User: The target is peptidylprolyl isomerase: MRFASILTVLTAAITMSAATNPTTTPDGLVIETIKAVQSDRRTVNGDQVKVHYRGTLQSNGQKFDASYDRGEPLGFILGSGMVIKGWEQGLLGMAIGEKRKLTIPPNLAYGDRGIGPIPGGATLIFETELVEISKGEL

The starting minibinder is: MIIEIDPDTGKAEIEKDGIVKEKFNVNPDKEKSSDYLTQKVEFDVEDEDEIREKFIEYLEDEIEYIKENFKEMDSFLKKYIKFLEKLIEKLKE

The two are predicted to dock like this:
């Protein structure tokens, strides 16, 4: 790595690499870091972000949405209500290039009734990649 | 009768006894294949005119539910509502 000097120092000071250890929030969101990135620039509420993602049902793996099929990432303001609650919680503290798997219970997604092809009580799996952070605090 | 709805492609069908009776496409200029989840709804009706009325009612109920329960709509819900509105227009033609 070209300038891993600062990142190396941070790695030595932090000394963690539980990149594959999932965490579970009190609301039941499961966050698993698939690809960790060392960076001091991480998402906060109010950031404009661009995210690639692939969404499937946990129950059968069926895809219901994917930014890759459209050829461009989804842009939104984190914390603004433009995405489901599981995304707003699960995409905080993300570095550019980081990949996360989010397992989102229905109360943080589309609830007990469901919507359209998404059945009621569905737990959703999202594979996400943060592509860009702009606006808000650099 | 069975209605199959594919919001990703913009296509919908009305079937009776395994035979497609009508097809709708709200995005006729964009042909695409999809491995996305689709939605099937069954109605206990035999008449094509009655099934259209039931179909419109179902779509309007879906839109109302979303508006009542999701005051801030995410991008998926916005696309879905836009598709439902276009399909209602097609059904009323």

Advisor: All structures and binding effects discussed here are predicted, not measured.

User: What happens with Leu37→Phe and Glu62→Arg in the binder?

Advisor: The pair is expected to hurt badly, so the starting design remains the current lead. Originally, Leu37 rests against target Leu57, Gln62 and Pro117, and Glu62 forms a salt bridge with target Arg113. The variant has no reliable placement, but the ring may crowd its site and the new arginine may repel target Arg113.

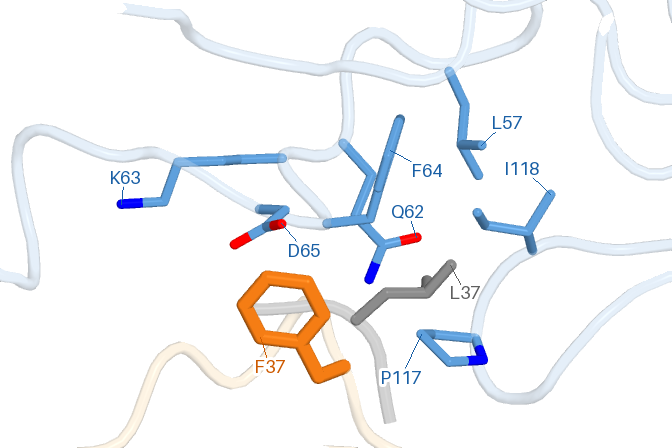
Leu37→Phe is shown with the old side chain gray, the new one orange, and target residues, including Leu57, Gln62 and Pro117, blue. Dashes in these pictures mark polar contacts in a single prediction; the text follows the consensus of the predictions, so the two can differ.

User: What about Asp35→Ala with Phe76→Ile?

Advisor: This variant underperforms in silico and is dropped. Its position on the target is uncertain. However, alanine cannot keep Asp35's salt bridge to target Lys63, and isoleucine may cover target Tyr110 and Ile118 less well than the broad ring of Phe76.

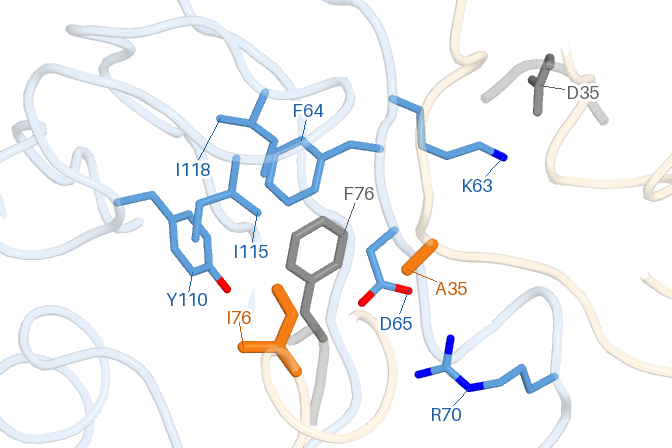
Phe76→Ile and Asp35→Ala are overlaid on the earlier pose, near target Lys63, Tyr110 and Ile118.

User: And Leu37→Ala alone?

Advisor: It is a predicted gain and becomes the current lead. Alanine gives up leucine's contacts with target Leu57 and Pro117, but still touches target Gln62 and keeps the backbone hydrogen bond to target Lys63. Binder Phe76 also picks up target Ile115. A smaller side chain may let this loop settle more comfortably.

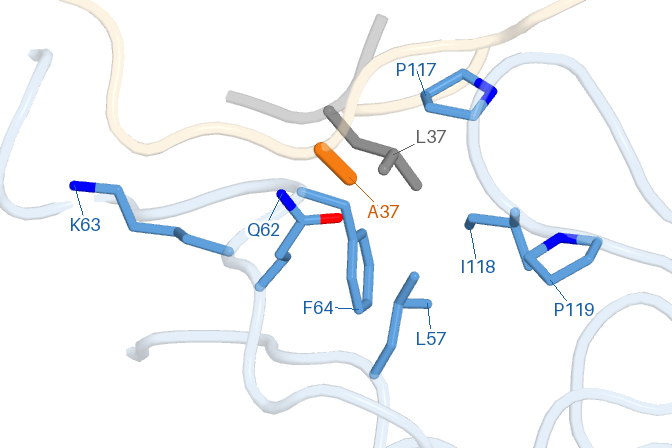
Leu37→Ala appears beside target Leu57, Gln62, Lys63 and Pro117.

User: How do Tyr36→Trp, Phe76→Tyr and Tyr80→Val fare?

Advisor: They bring a large predicted loss. In the current lead, Tyr36 hydrogen-bonds to target Asp69, Phe76 sits among largely nonpolar target side chains, and Tyr80 covers target Ile115 and Gly116. No dependable complex emerges, so a lost hydrogen bond, a buried hydroxyl and valine's short reach are only possible causes.

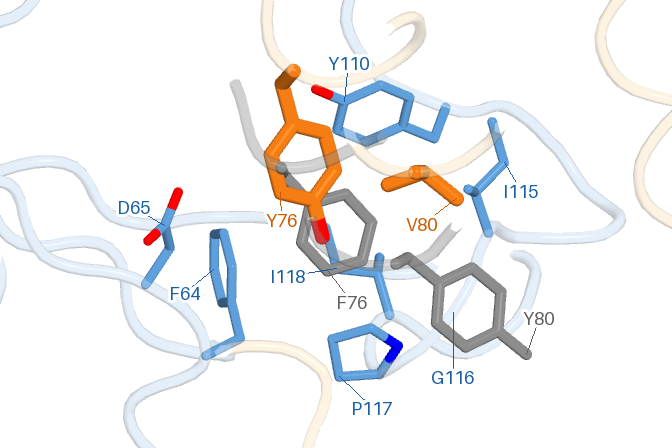
Phe76→Tyr and Tyr80→Val are drawn with target Phe64, Tyr110, Ile115 and Gly116.

User: What do Phe76→Leu and Leu77→Phe do?

Advisor: The swap is expected to hurt severely. These neighbors in the binder's second helix both normally contact target Tyr110 and Ile115. The variant cannot be placed with confidence, but since its composition is unchanged, the result suggests that shape matters here beyond hydrophobicity.

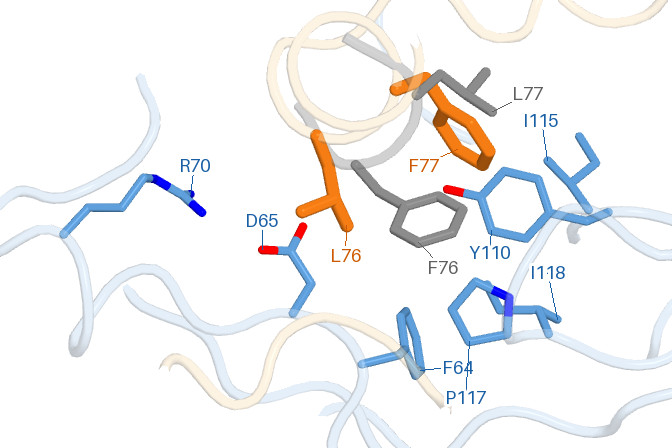
Phe76→Leu and Leu77→Phe are superimposed on the earlier pose beside target Phe64, Tyr110 and Ile115.

User: Suppose the mutations are Tyr36→Asp and Ala37→Tyr?

Advisor: That variant underperforms by a wide margin in silico, and its binding geometry is unresolved. Aspartate removes a ring that lies along target Lys63, Phe64 and Asp65, and could put negative charge near target Asp69. Tyrosine also adds bulk at binder position 37, where trimming is favored.

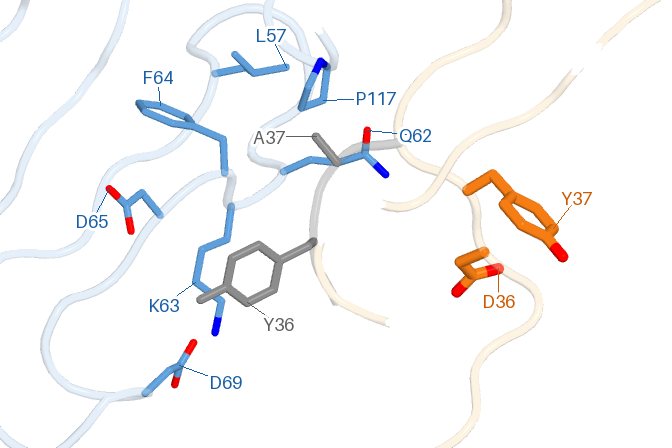
Tyr36→Asp and Ala37→Tyr are laid onto the earlier pose near target Gln62, Lys63, Phe64 and Asp69.

User: What about Gln39→Asn plus Glu62→Tyr?

Advisor: The predicted loss is large, so the current lead still carries only Leu37→Ala. Its Gln39 sits on a strand against target Gly116 and Pro117, which the shorter asparagine may struggle to reach. Tyrosine cannot reproduce Glu62's salt bridge with target Arg113. Without a trustworthy model of the complex, both explanations are tentative.

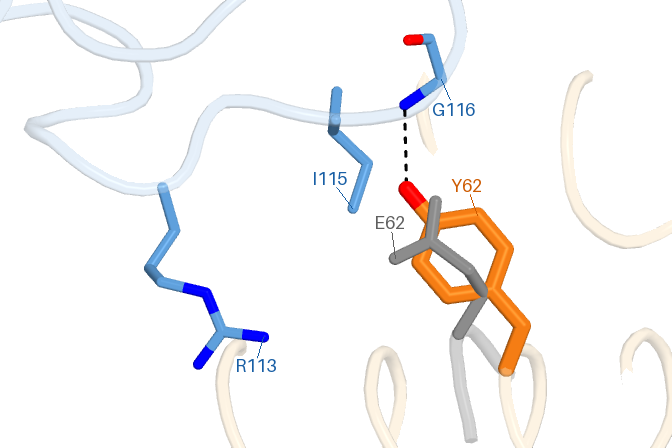
Glu62→Tyr is shown with target Arg113, Ile115 and Gly116.

User: How about Ile63→Leu and Lys71→Ser?

Advisor: This variant outperforms the current lead in silico and replaces it. Binder position 63, in the first helix, has no lasting target contact either way. In the following loop, Ser71 meets target Met82, which lysine did not hold, and binder Met73 joins it. Meanwhile, binder Glu72 leaves target Gly81 and binder Phe76 leaves target Ile115. A better loop fit is plausible, though neither mutation can be credited separately.

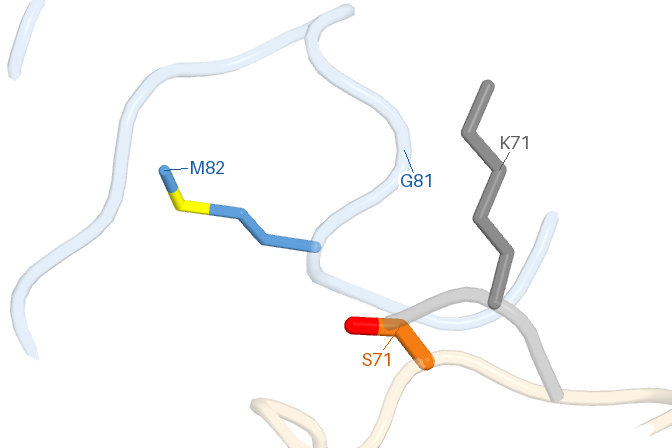
Lys71→Ser appears next to target Gly81 and Met82.

User: What follows from Gln39→Glu, Asp61→Glu and Ser75→Gly?

Advisor: Predicted binding is essentially unchanged, and the current lead stays. Glu39 keeps target Gly116 but loses Pro117, while either acid at binder position 61 only grazes target Arg113. Glycine gives up Ser75's hydrogen bonds to target Tyr53 and Arg70. Binder Tyr80 now reaches target Pro117, which may compensate.

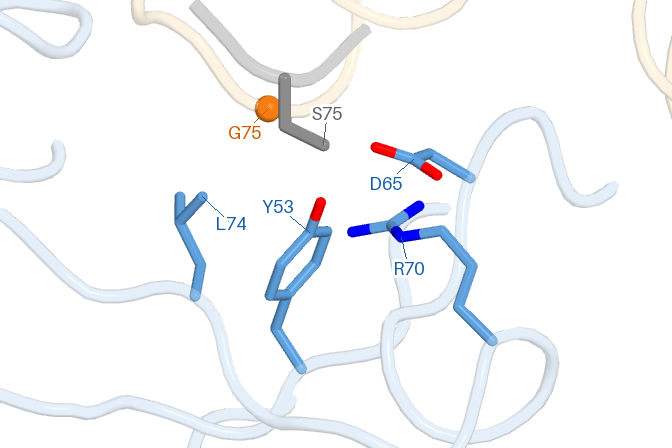
Ser75→Gly is drawn among target Tyr53, Asp65, Arg70 and Leu74.

User: And Tyr36→Gln with Ala37→Met?

Advisor: Together they are expected to hurt greatly. Gln36 keeps no stable hold on the target, losing tyrosine's packing and its hydrogen bond to target Asp69. Met37 reaches target Leu57 and Pro117, much as the original leucine did, and binder Lys79 gains a salt bridge to target Asp65. These additions apparently cannot replace the ring.

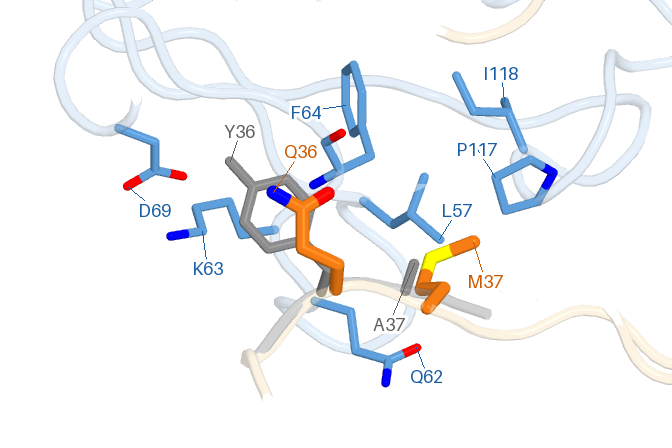
Ala37→Met and Tyr36→Gln are shown with target Leu57, Gln62, Asp69 and Pro117.

User: What do Thr38→Val and Phe76→Leu give?

Advisor: They give a large predicted loss, with no credible docked arrangement. In the current lead, Thr38 merely brushes target Pro117, whereas Phe76 nestles among target Phe64, Asp65, Tyr110, Pro117 and Ile118. Losing that ring seems the likelier cause, although valine may contribute.

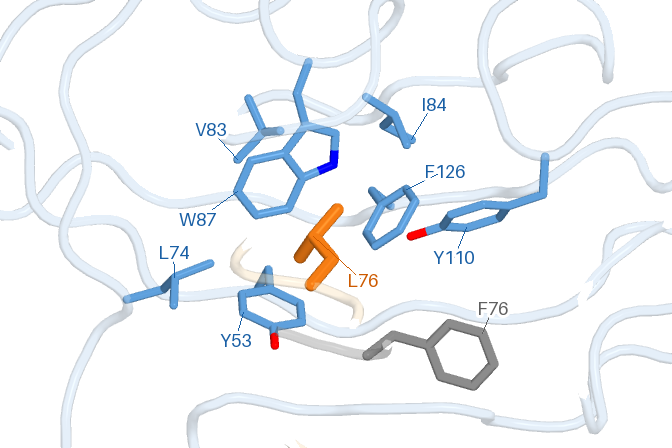
Phe76→Leu is pictured with target Tyr53, Val83, Trp87 and Tyr110.

User: How do Gln39→Tyr, Glu64→Lys and Met73→Gln compare?

Advisor: They are expected to help, and all three enter the current lead. Tyr39 retains the contacts with target Gly116 and Pro117, Gln73 retains target Met82, and binder position 64 still has no steady partner on the target. Binder Tyr80 adds target Pro117, and binder Lys79 pairs with target Asp65, though it also nears the like-charged target Arg70. Aromatic rings often sit well against proline, which may favor Tyr39, but its effect is not isolated.

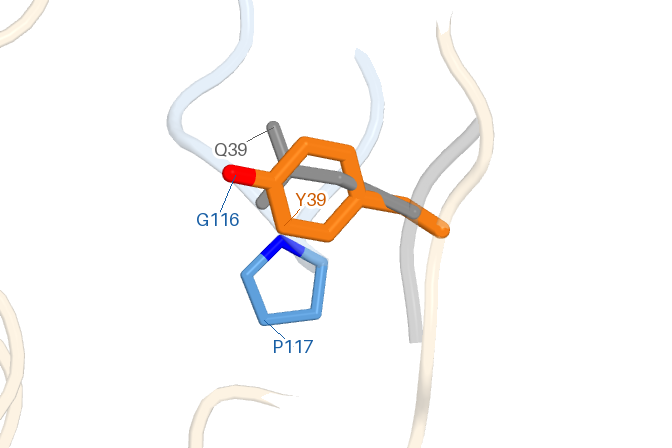
Gln39→Tyr appears against target Gly116 and Pro117.

User: What about Tyr36→Phe and Glu62→Gln?

Advisor: In silico, the pair underperforms heavily. Lacking the hydroxyl, Phe36 loses the hydrogen bond to target Asp69 and only skims target Phe64. Gln62 hydrogen-bonds to the target backbone at Gly114 and Gly116 but loses the salt bridge to target Arg113, which binder Asp61 takes over. Binder Asp35 and Ala37 both lose their bonds to target Lys63, suggesting that the whole loop loosens.

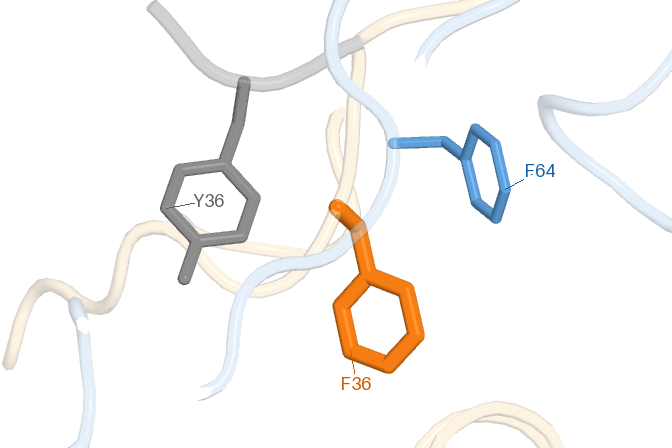
Tyr36→Phe is shown near target Phe64, with the old binder laid onto the new pose.

User: What happens with Phe70→Trp and Asp74→Arg?

Advisor: The result is a predicted loss. Trp70 preserves phenylalanine's contacts with target Tyr110 and Ile115. Arg74 touches target Met82 and bonds to the backbone of target Gly75, but gives up aspartate's hydrogen bonds to target Tyr110 and the Met82 backbone. Binder Ser75 also loses its bond to target Asp65, so a disrupted polar network may be responsible.

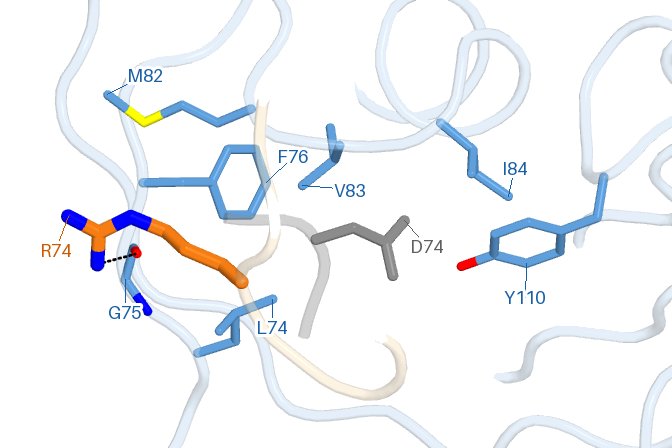
Asp74→Arg is drawn with target Gly75, Met82 and Tyr110.

User: And Ala37→Tyr together with Glu62→Gln?

Advisor: This combination is expected to hurt a great deal. Tyr37 spreads over target Gln62, Lys63 and Phe64 but loses alanine's backbone hydrogen bond. Binder Asp35 loses its salt bridge, and binder Tyr36 leaves target Phe64, as though the added bulk displaces the loop. Gln62 again cedes target Arg113 to binder Asp61, so either mutation could contribute.

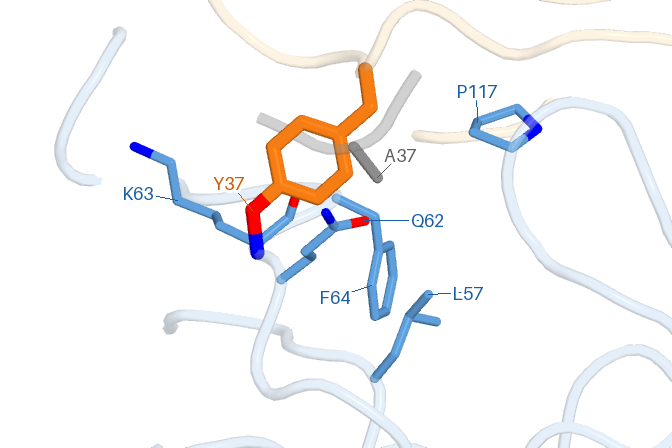
Ala37→Tyr appears alongside target Gln62, Lys63 and Phe64.

User: What does Glu89→Lys do?

Advisor: It is about neutral in silico and is not kept. Neither residue at this site in the binder's second helix holds a target contact. Binder Lys79 loses both its salt bridge to target Asp65 and its proximity to target Arg70, changes that might offset each other.

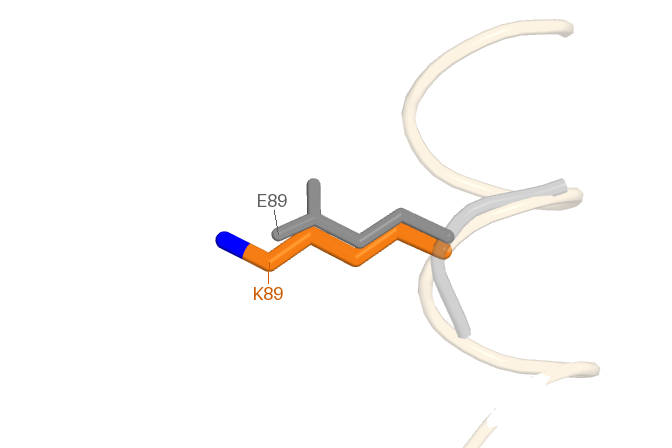
Glu89→Lys is shown with no target residue close enough to draw.

User: Which design comes out best overall?

Advisor: The best carries Leu37→Ala, Gln39→Tyr, Ile63→Leu, Glu64→Lys, Lys71→Ser and Met73→Gln. It far outperforms the starting design in silico, and its interface is modelled with confidence.

Its sequence is: MIIEIDPDTGKAEIEKDGIVKEKFNVNPDKEKSSDYATYKVEFDVEDEDEIREKFIEYLEDELKYIKENFSEQDSFLKKYIKFLEKLIEKLKE

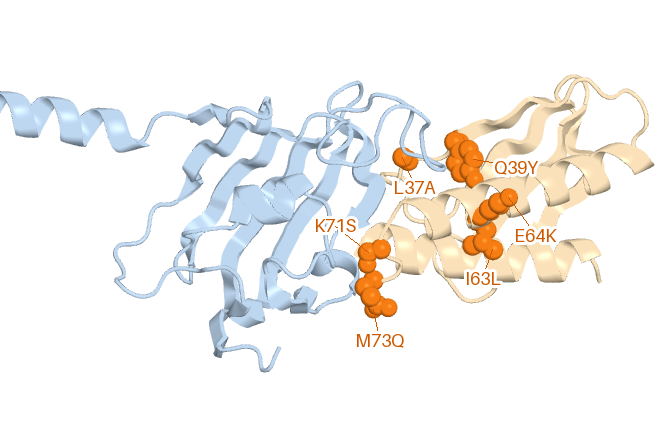
The final complex shows the target in pale blue and the binder in pale orange, with side chains that differ from the start as orange spheres.

User: What does this target want from a binder?

Advisor: The predictions favor a hydrophobic face, built from binder Ile66, Phe70, Phe76, Leu77 and Tyr80, over target Tyr110 and the loop from Ile115 to Ile118. Phenylalanine appears preferred at binder position 76, since every variant replacing it underperforms, though always alongside other mutations. At the edges, binder Tyr39 suits target Pro117, and binder Gln73 is compatible with target Met82.

They also favor binder Tyr36, with its ring along target Lys63 to Asp65 and a hydrogen bond to target Asp69, next to a small Ala37 whose backbone pairs with target Lys63. Acidic residues appear to suit binder positions 35, 62 and 74, facing target Lys63, Arg113 and Tyr110, respectively.

The models argue against bulk at binder position 37, replacing Tyr36 or Phe76, and neutralizing or reversing those acids. Among these preferences, only alanine over leucine at position 37 rests on a single mutation, and the rest are inferred from combined changes and modelled contacts.